# A nanobody against the helical face of SdhE

The surface covered by this nanobody was a helical face of SdhE, an FAD assembly factor from Stappiaceae, where exposed hydrophobic side chains lay beside several acidic ones.

Target sequence: MHMPFPFDRNAYHHEHERPRNERLVFLRSEAERLQLVDMWEMILTADYQVSDIEKLDYERREEFLDVIELLVKAFDA

Starting nanobody: QVKLQQSGGGLVQPGGSLRLSCAASESVSGKILVGWYRQAPGNQRELVATIVSEDSTFYADSVKGRFTISRDNAKNTVYLQMNNLEPGDTAVYYCNLKVKRRGSYIDQYWGQGTQVTVSS

In silico complex, binder last:
Amino acid sequence: MHMPFPFDRNAYHHEHERPRNERLVFLRSEAERLQLVDMWEMILTADYQVSDIEKLDYERREEFLDVIELLVKAFDA
Amino acid sequence: QVKLQQSGGGLVQPGGSLRLSCAASESVSGKILVGWYRQAPGNQRELVATIVSEDSTFYADSVKGRFTISRDNAKNTVYLQMNNLEPGDTAVYYCNLKVKRRGSYIDQYWGQGTQVTVSS
């Protein structure tokens, strides 16, 4: 039995239907590896004014994760 | 194409101060990170200070409390204020702009470099 095109990973990341936490889990893991957790918490509090990323709607969460991705790239050299 | 123009730098005695500037040729949409890197002869380039998207700033341990990164969005310019300079701060300083737009890869731009020399 083969998987039809609708199960292609490239077509899959709709906000409402896929594990929307995959990016979060990955970037949190990278922040931990690079010892950036204090920076993660500082950005979340100072720029997004929450103490818990789960308080952000999808759009604001993705913006935060974009910022974290930039930070990871800068520190991972 | 965004261009980064650096200014400032020069020769200063230990304990002195300098302010570096990095001006972008245009404003940039998206989430951005501006970083100052430095490279001394024989060393790898290292991240010194960074400011991300809104007002979050981060510093290498070796410069905390002495260096301050800031920006003026109206001028598309980022600054590095360097106080209480030490001979170990001698390097070429580079500004770097990283841009993340939704769904895109990260675009990256470098300034031309500015020499900072701390010597008696």

Both chains are numbered sequentially, without antibody numbering conventions. All structures and binding outcomes were computed from modelled interfaces, not measured. Each step mutated the parent sequence, the best design up to that point.

## The loops over the acidic rim

Step 1 combined Lys31Arg, Ile32Thr and Glu54Gly, which were predicted to weaken binding. In CDR1, Lys31 had lain against target Glu63, Asp66 and Val67, forming a salt bridge with Glu63; the other two residues made little contact. Arginine kept the charge, but the variant could not be placed reliably, leaving the loss unexplained.

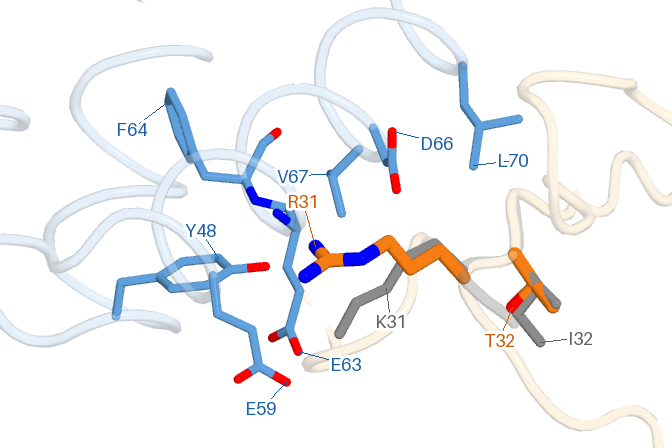
Lys31Arg and Ile32Thr overlaid on the parent pose near target Glu63, Asp66 and Leu70, with old side chains gray, new ones orange and target residues blue. Dashes in these pictures mark polar contacts in a single prediction; a bond that most other predictions lack is treated as absent in the text.

In step 2, predicted binding with Leu33Pro, Lys98Tyr and Lys100Gln trailed the parent's. Leu33 had covered target Leu70, Leu71 and Ala74, while in CDR3 Lys98 met Lys73 and Lys100 paired with Glu69. The pose was uncertain, but proline could have distorted the strand, and glutamine cannot form a salt bridge.

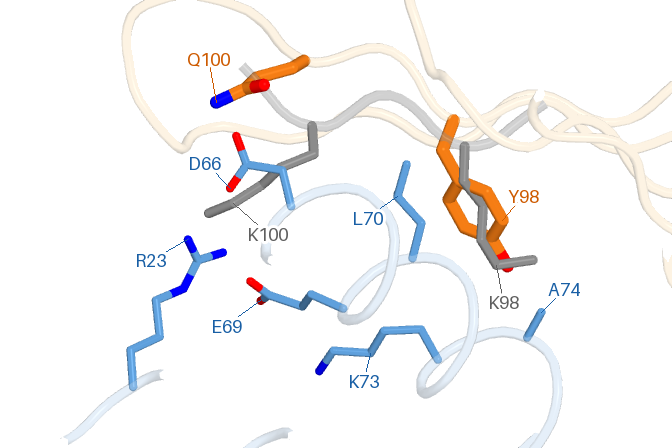
Lys100Gln and Lys98Tyr overlaid on the parent pose near target Glu69, Leu70 and Lys73.

The step 3 variant, carrying Lys31Ser, Glu54Gly and Phe58Ala, underperformed the parent in the model. Phe58 in CDR2 had rested on target Met39, Met42, Ile43 and Leu71. Removing its ring plausibly uncovered that hydrophobic patch, although no dependable pose emerged.

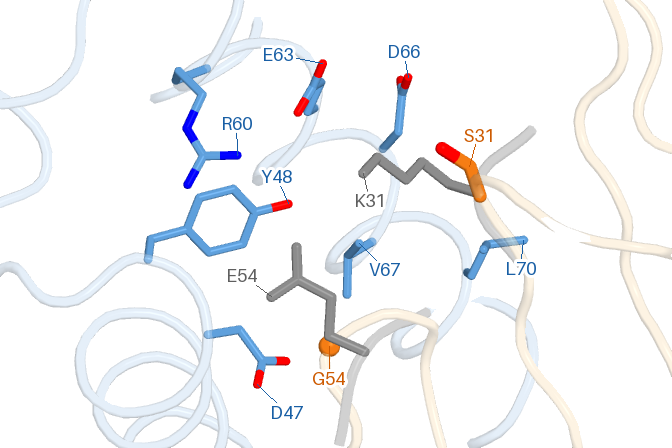
Lys31Ser and Glu54Gly overlaid on the parent pose near target Asp47, Glu63 and Asp66.

Step 4 introduced Val99Tyr, Lys100Glu and Arg102Lys, and on this prediction binding would be weaker. Val99 had only grazed the target, and Arg102 had paired with target Glu59. The new geometry was unresolved, but Glu100 might have been repelled by target Asp66 and Glu69.

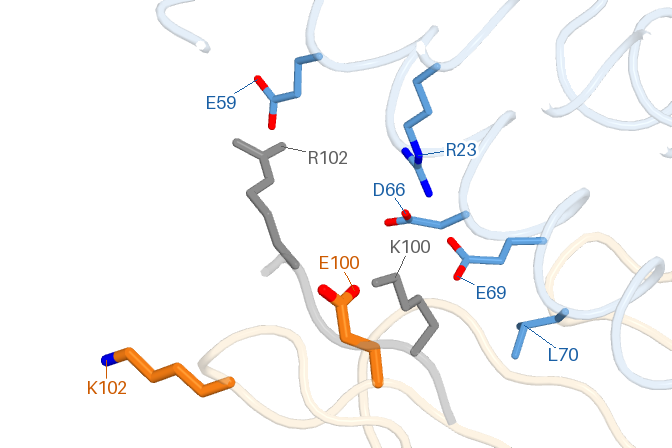
Lys100Glu and Arg102Lys overlaid on the parent pose near target Glu59, Asp66 and Glu69.

## CDR2 and its neighbours

In step 5, computed binding with Thr50His, Ser53Tyr and Phe58Trp resembled the parent's, and the parent was kept. Thr50 and Ser53 had only brushed the target. Tryptophan may have preserved aromatic cover of the methionine patch, though its placement was uncertain.

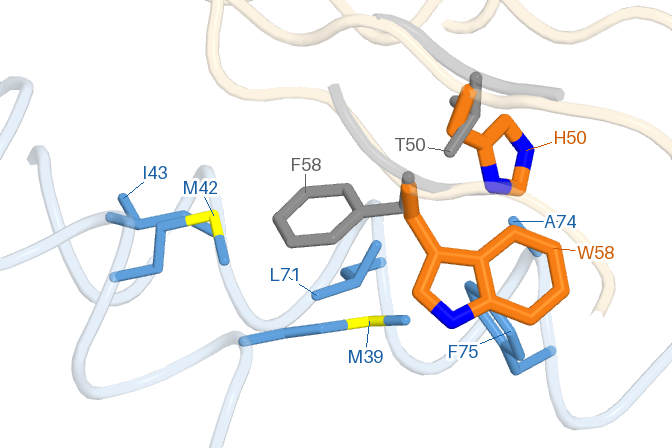
Phe58Trp and Thr50His overlaid on the parent pose near target Met39, Met42 and Phe75.

With Val52Leu, Ser53Leu and Phe58Tyr, step 6 fell below the parent in predicted binding. Val52 had contacted target Val67. Two enlarged side chains might have crowded CDR2, or the tyrosine hydroxyl might have suited the nonpolar patch poorly; no reliable pose was available to decide.

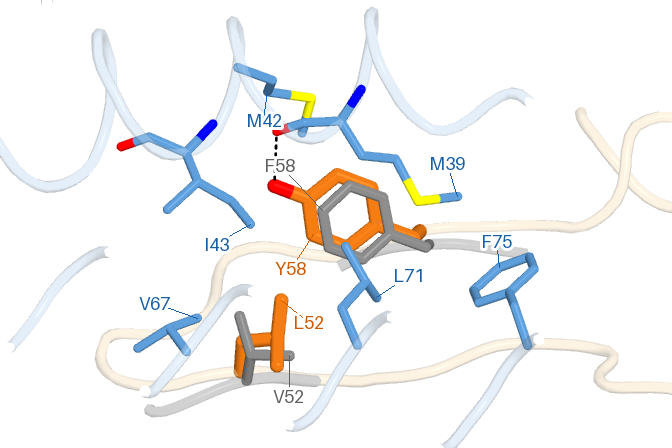
Phe58Tyr and Val52Leu near target Met39, Ile43, Val67 and Leu71.

Lys31Arg, Val52Asp and Ser53Gly, in step 7, were expected to weaken binding. The pose was again unsettled, but a carboxylate against target Val67 would be costly to bury.

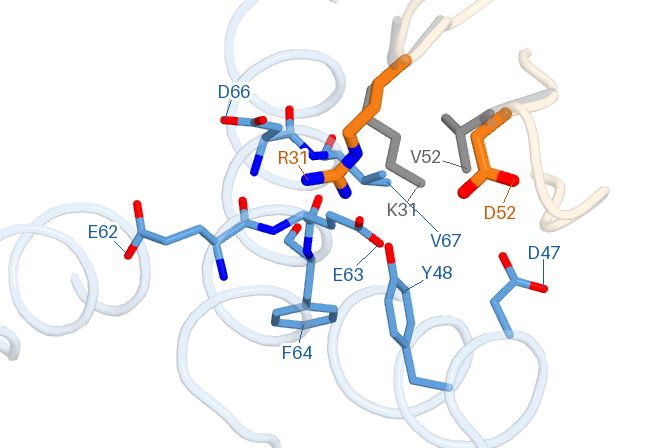
Lys31Arg and Val52Asp overlaid on the parent pose near target Asp47, Glu63 and Val67.

In step 8, modelled binding with Lys31Asn, Ser53Asp and Arg102Leu lagged behind the parent's. The mutations removed the partners of target Glu63 and Glu59 and added an acid. Electrostatics was a plausible cause, though no trustworthy pose supported it.

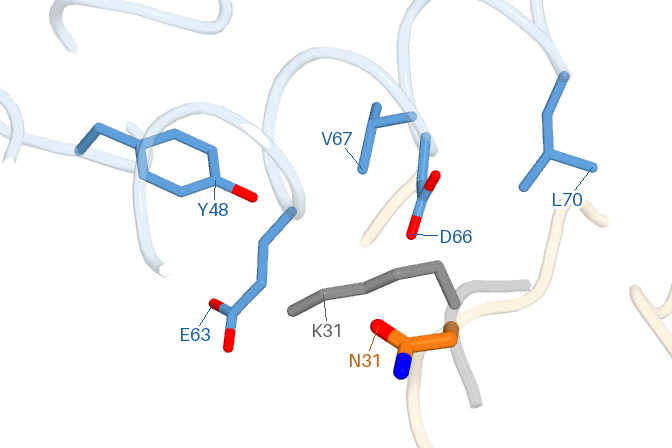
Lys31Asn overlaid on the parent pose near target Glu63, Asp66 and Val67.

## The hydrophobic centre

The step 9 variant, with Ile32Thr, Val52Ile and Lys98Val, outperformed the parent in predicted binding and replaced it. Thr32 remained peripheral, while Ile52 met target Ile43 instead of Val67. Val98 touched target Leu70 and Ala74 as well as Lys73, and no longer set a positive charge beside that lysine. Better nonpolar packing probably helped, but no mutation could be credited alone.

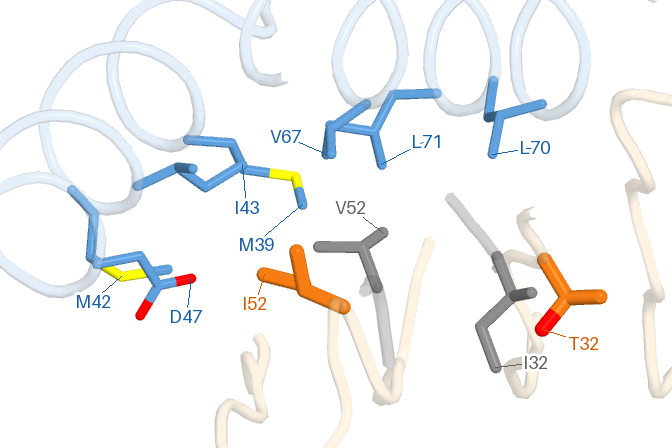
Val52Ile and Ile32Thr near target Ile43, Val67 and Leu70.

Step 10 tried Leu33Ile, Thr50Ser and Ile106Tyr, which were predicted to leave binding about the same and were not retained. The pose shifted: Ile33 met target Ile43 instead of Leu70 and Leu71, and Ser50 touched Met39. Residue 106 left target Glu69 and Lys73 for Asp66, Val67 and Leu70, hydrogen bonding to Tyr48. Binder Ser56 lost its hydrogen bond to target Asp47, so gains and losses apparently cancelled.

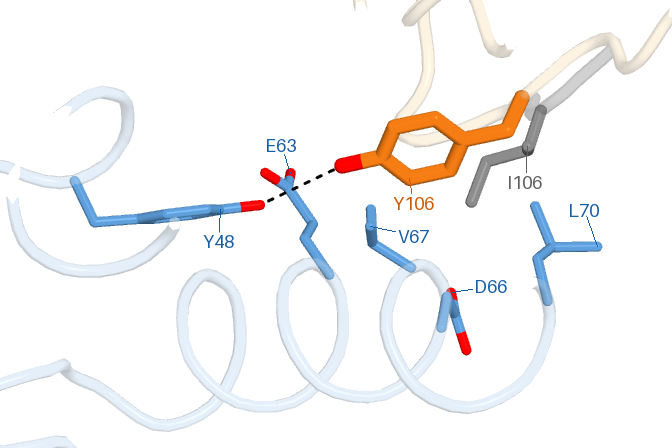
Ile106Tyr near target Tyr48, Asp66 and Leu70, with the old binder overlaid on the new pose.

In step 11, predicted binding with Val98Leu alone far surpassed the parent's, and this became the parent sequence. Leucine touched the same target residues, Leu70, Lys73 and Ala74, but its longer reach presumably filled the space better. Framework Tyr37 also gained a hydrogen bond to the backbone of target Ala74, and Ile52 reached target Leu71, suggesting better seating overall.

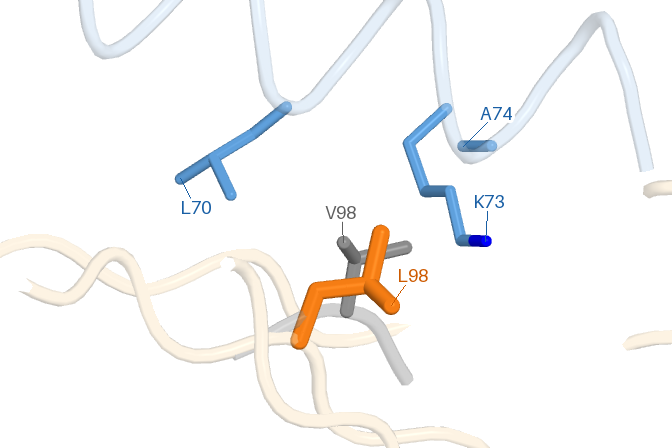
Val98Leu against target Leu70, Lys73 and Ala74.

Carrying Ile52Phe, Ser53Gly and Ile106Asp, the step 12 variant fell far short of the parent in the model. Phe52 exchanged target Met39 for Val67 in a shifted pose, and the hydrogen bonds from positions 53 and 56 to target Asp47 disappeared. Asp106 paired with target Lys73, but lost the packing on Leu70 and sat near the like-charged Glu69, probably a poor trade.

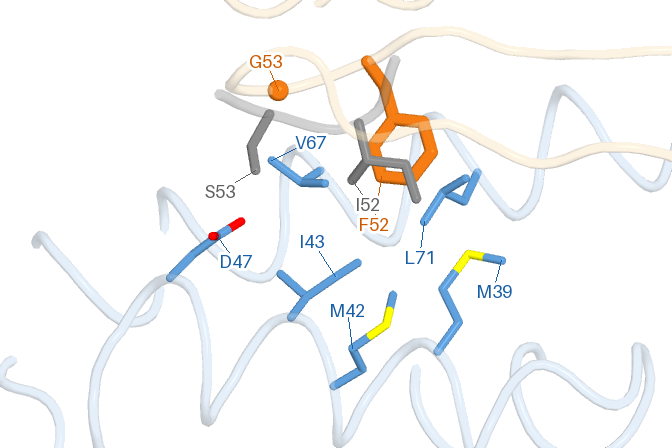
Ile52Phe and Ser53Gly near target Ile43, Asp47, Val67 and Leu71.

## The edges of the interface

Step 13 brought Lys31Glu, Ser53Thr and Phe58Pro, predicted to make binding much weaker. The nanobody docked differently, with residue 31 leaving target Glu63 and Asp66 for Phe75 and Ala77. Thr53 made no steady contact, and Pro58 touched only target Ile43. Charge repulsion and loss of the aromatic ring could both have disfavored the old pose.

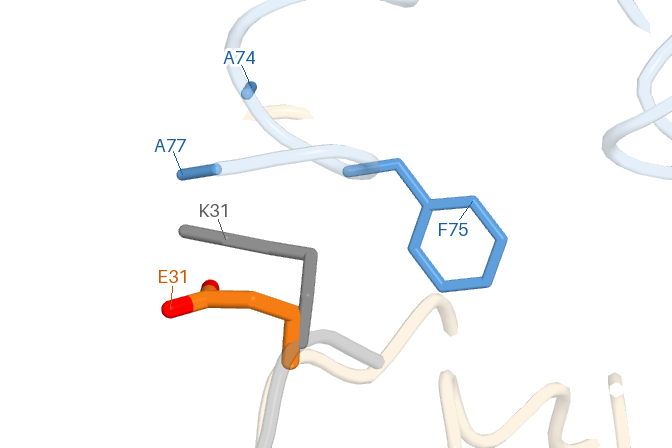
Lys31Glu near target Ala74, Phe75 and Ala77, with the old binder overlaid on the new pose.

In step 14, computed binding with Lys31Ile, Leu98Val and Ile106Tyr trailed the parent's by a wide margin. Ile31 stayed against target Glu63 without a salt bridge, and Tyr106 kept only Lys73. Val98 merely skimmed target Leu70, and Tyr37 lost its hydrogen bond. Given step 11, the return to valine was a likely contributor.

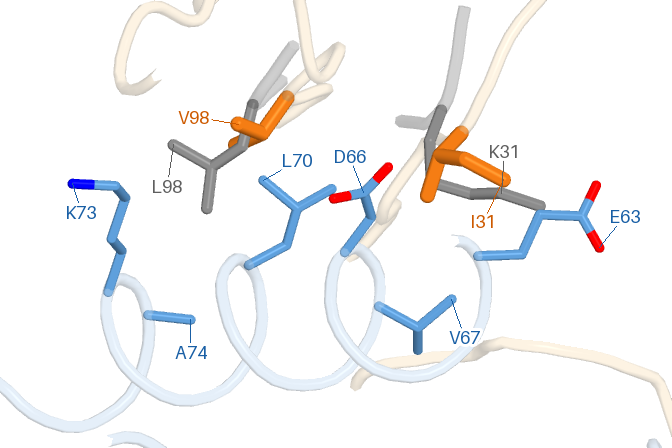
Lys31Ile and Leu98Val near target Glu63, Val67, Leu70 and Ala74.

The step 15 variant, bearing Lys31Ser, Asp55Gly and Gln108Asp, bettered the parent in predicted binding and was carried forward. Ser31 gave up the salt bridge and most contact. Gly55 removed a negative charge near target Asp47, and Asp108 settled against target Lys73, which glutamine had only grazed. Binder Leu33 also regained target Ala74. Better charge matching may have outweighed the lost bridge, though the three effects were not separated.

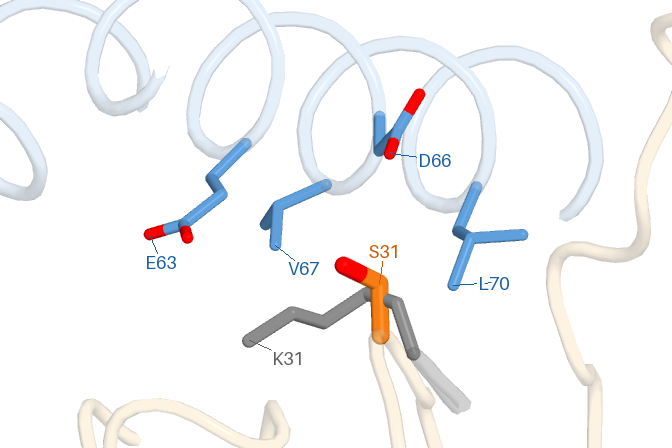
Lys31Ser near target Glu63, Asp66, Val67 and Leu70.

Step 16 tested Ser56Asn alone, which on this prediction would weaken binding. Asparagine kept the hydrogen bond to target Asp47 and added contact with Met42. However, Leu33 lost target Ala74, Glu54 lost its packing on Asp47, and Ile52 moved from Val67 to Met39 and Leu71. The larger side chain may have nudged the binder, but the contacts did not clearly explain the loss.

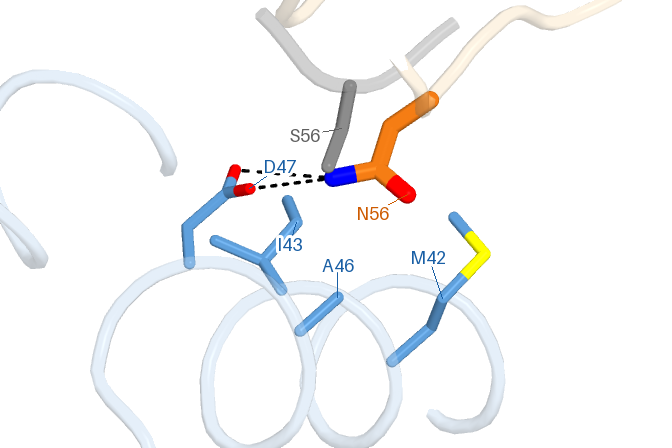
Ser56Asn near target Met42, Ile43, Ala46 and Asp47.

In step 17, modelled binding with Ser56Ala, Thr57Ser and Lys100Arg fell far behind the parent's. The pose shifted, Ala56 could not hydrogen bond to target Asp47, and Ser57 lost a marginal contact with Met42. Arg100 bridged both target Asp66 and Glu69 but no longer packed on Leu70, and the extra bridge evidently did not compensate.

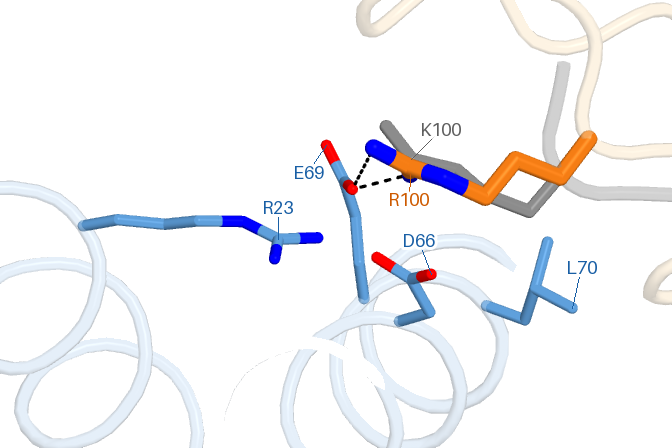
Lys100Arg near target Arg23, Asp66, Glu69 and Leu70.

## What this face of SdhE wants

The best design came from step 15, with a confidently modelled interface and predicted binding far above that of the start. It carried Lys31Ser, Ile32Thr, Val52Ile, Asp55Gly, Lys98Leu and Gln108Asp.

Final nanobody: QVKLQQSGGGLVQPGGSLRLSCAASESVSGSTLVGWYRQAPGNQRELVATIISEGSTFYADSVKGRFTISRDNAKNTVYLQMNNLEPGDTAVYYCNLLVKRRGSYIDDYWGQGTQVTVSS

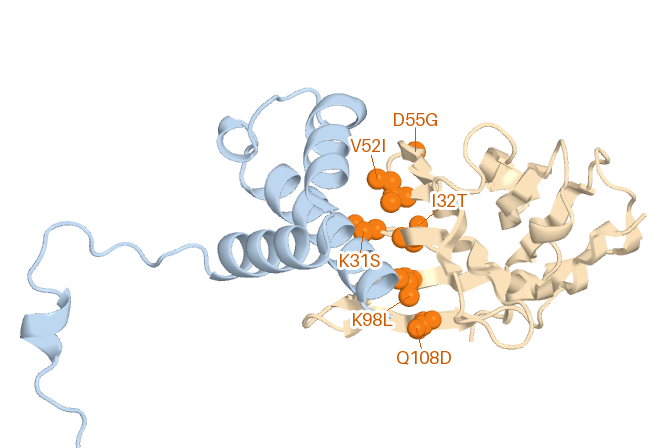
The final complex, with the target pale blue, the binder pale orange and the mutated side chains as orange spheres.

The predictions favored aliphatic cover of target Leu70 and its neighbours by binder Leu33, Leu98 and Ile106, with leucine over valine at 98 the clearest single preference. The best design also placed Ile52 on target Ile43 and Val67, and the aromatic Phe58 on Met39, Met42, Ile43 and Leu71.

Around that core, the models favored a small hydrogen-bond donor, Ser56, at target Asp47, along with Lys100 at Glu69 and Asp108 beside Lys73. Binder Tyr37 and Glu54 added hydrogen bonds to the Ala74 backbone and Tyr48, while position 31 did not need a salt bridge.

The predictions argued against asparagine at 56 and, on the weaker evidence of combined mutations, against acids at 31, 52, 100 or 106, proline at 33, and loss of the aromatic ring at 58.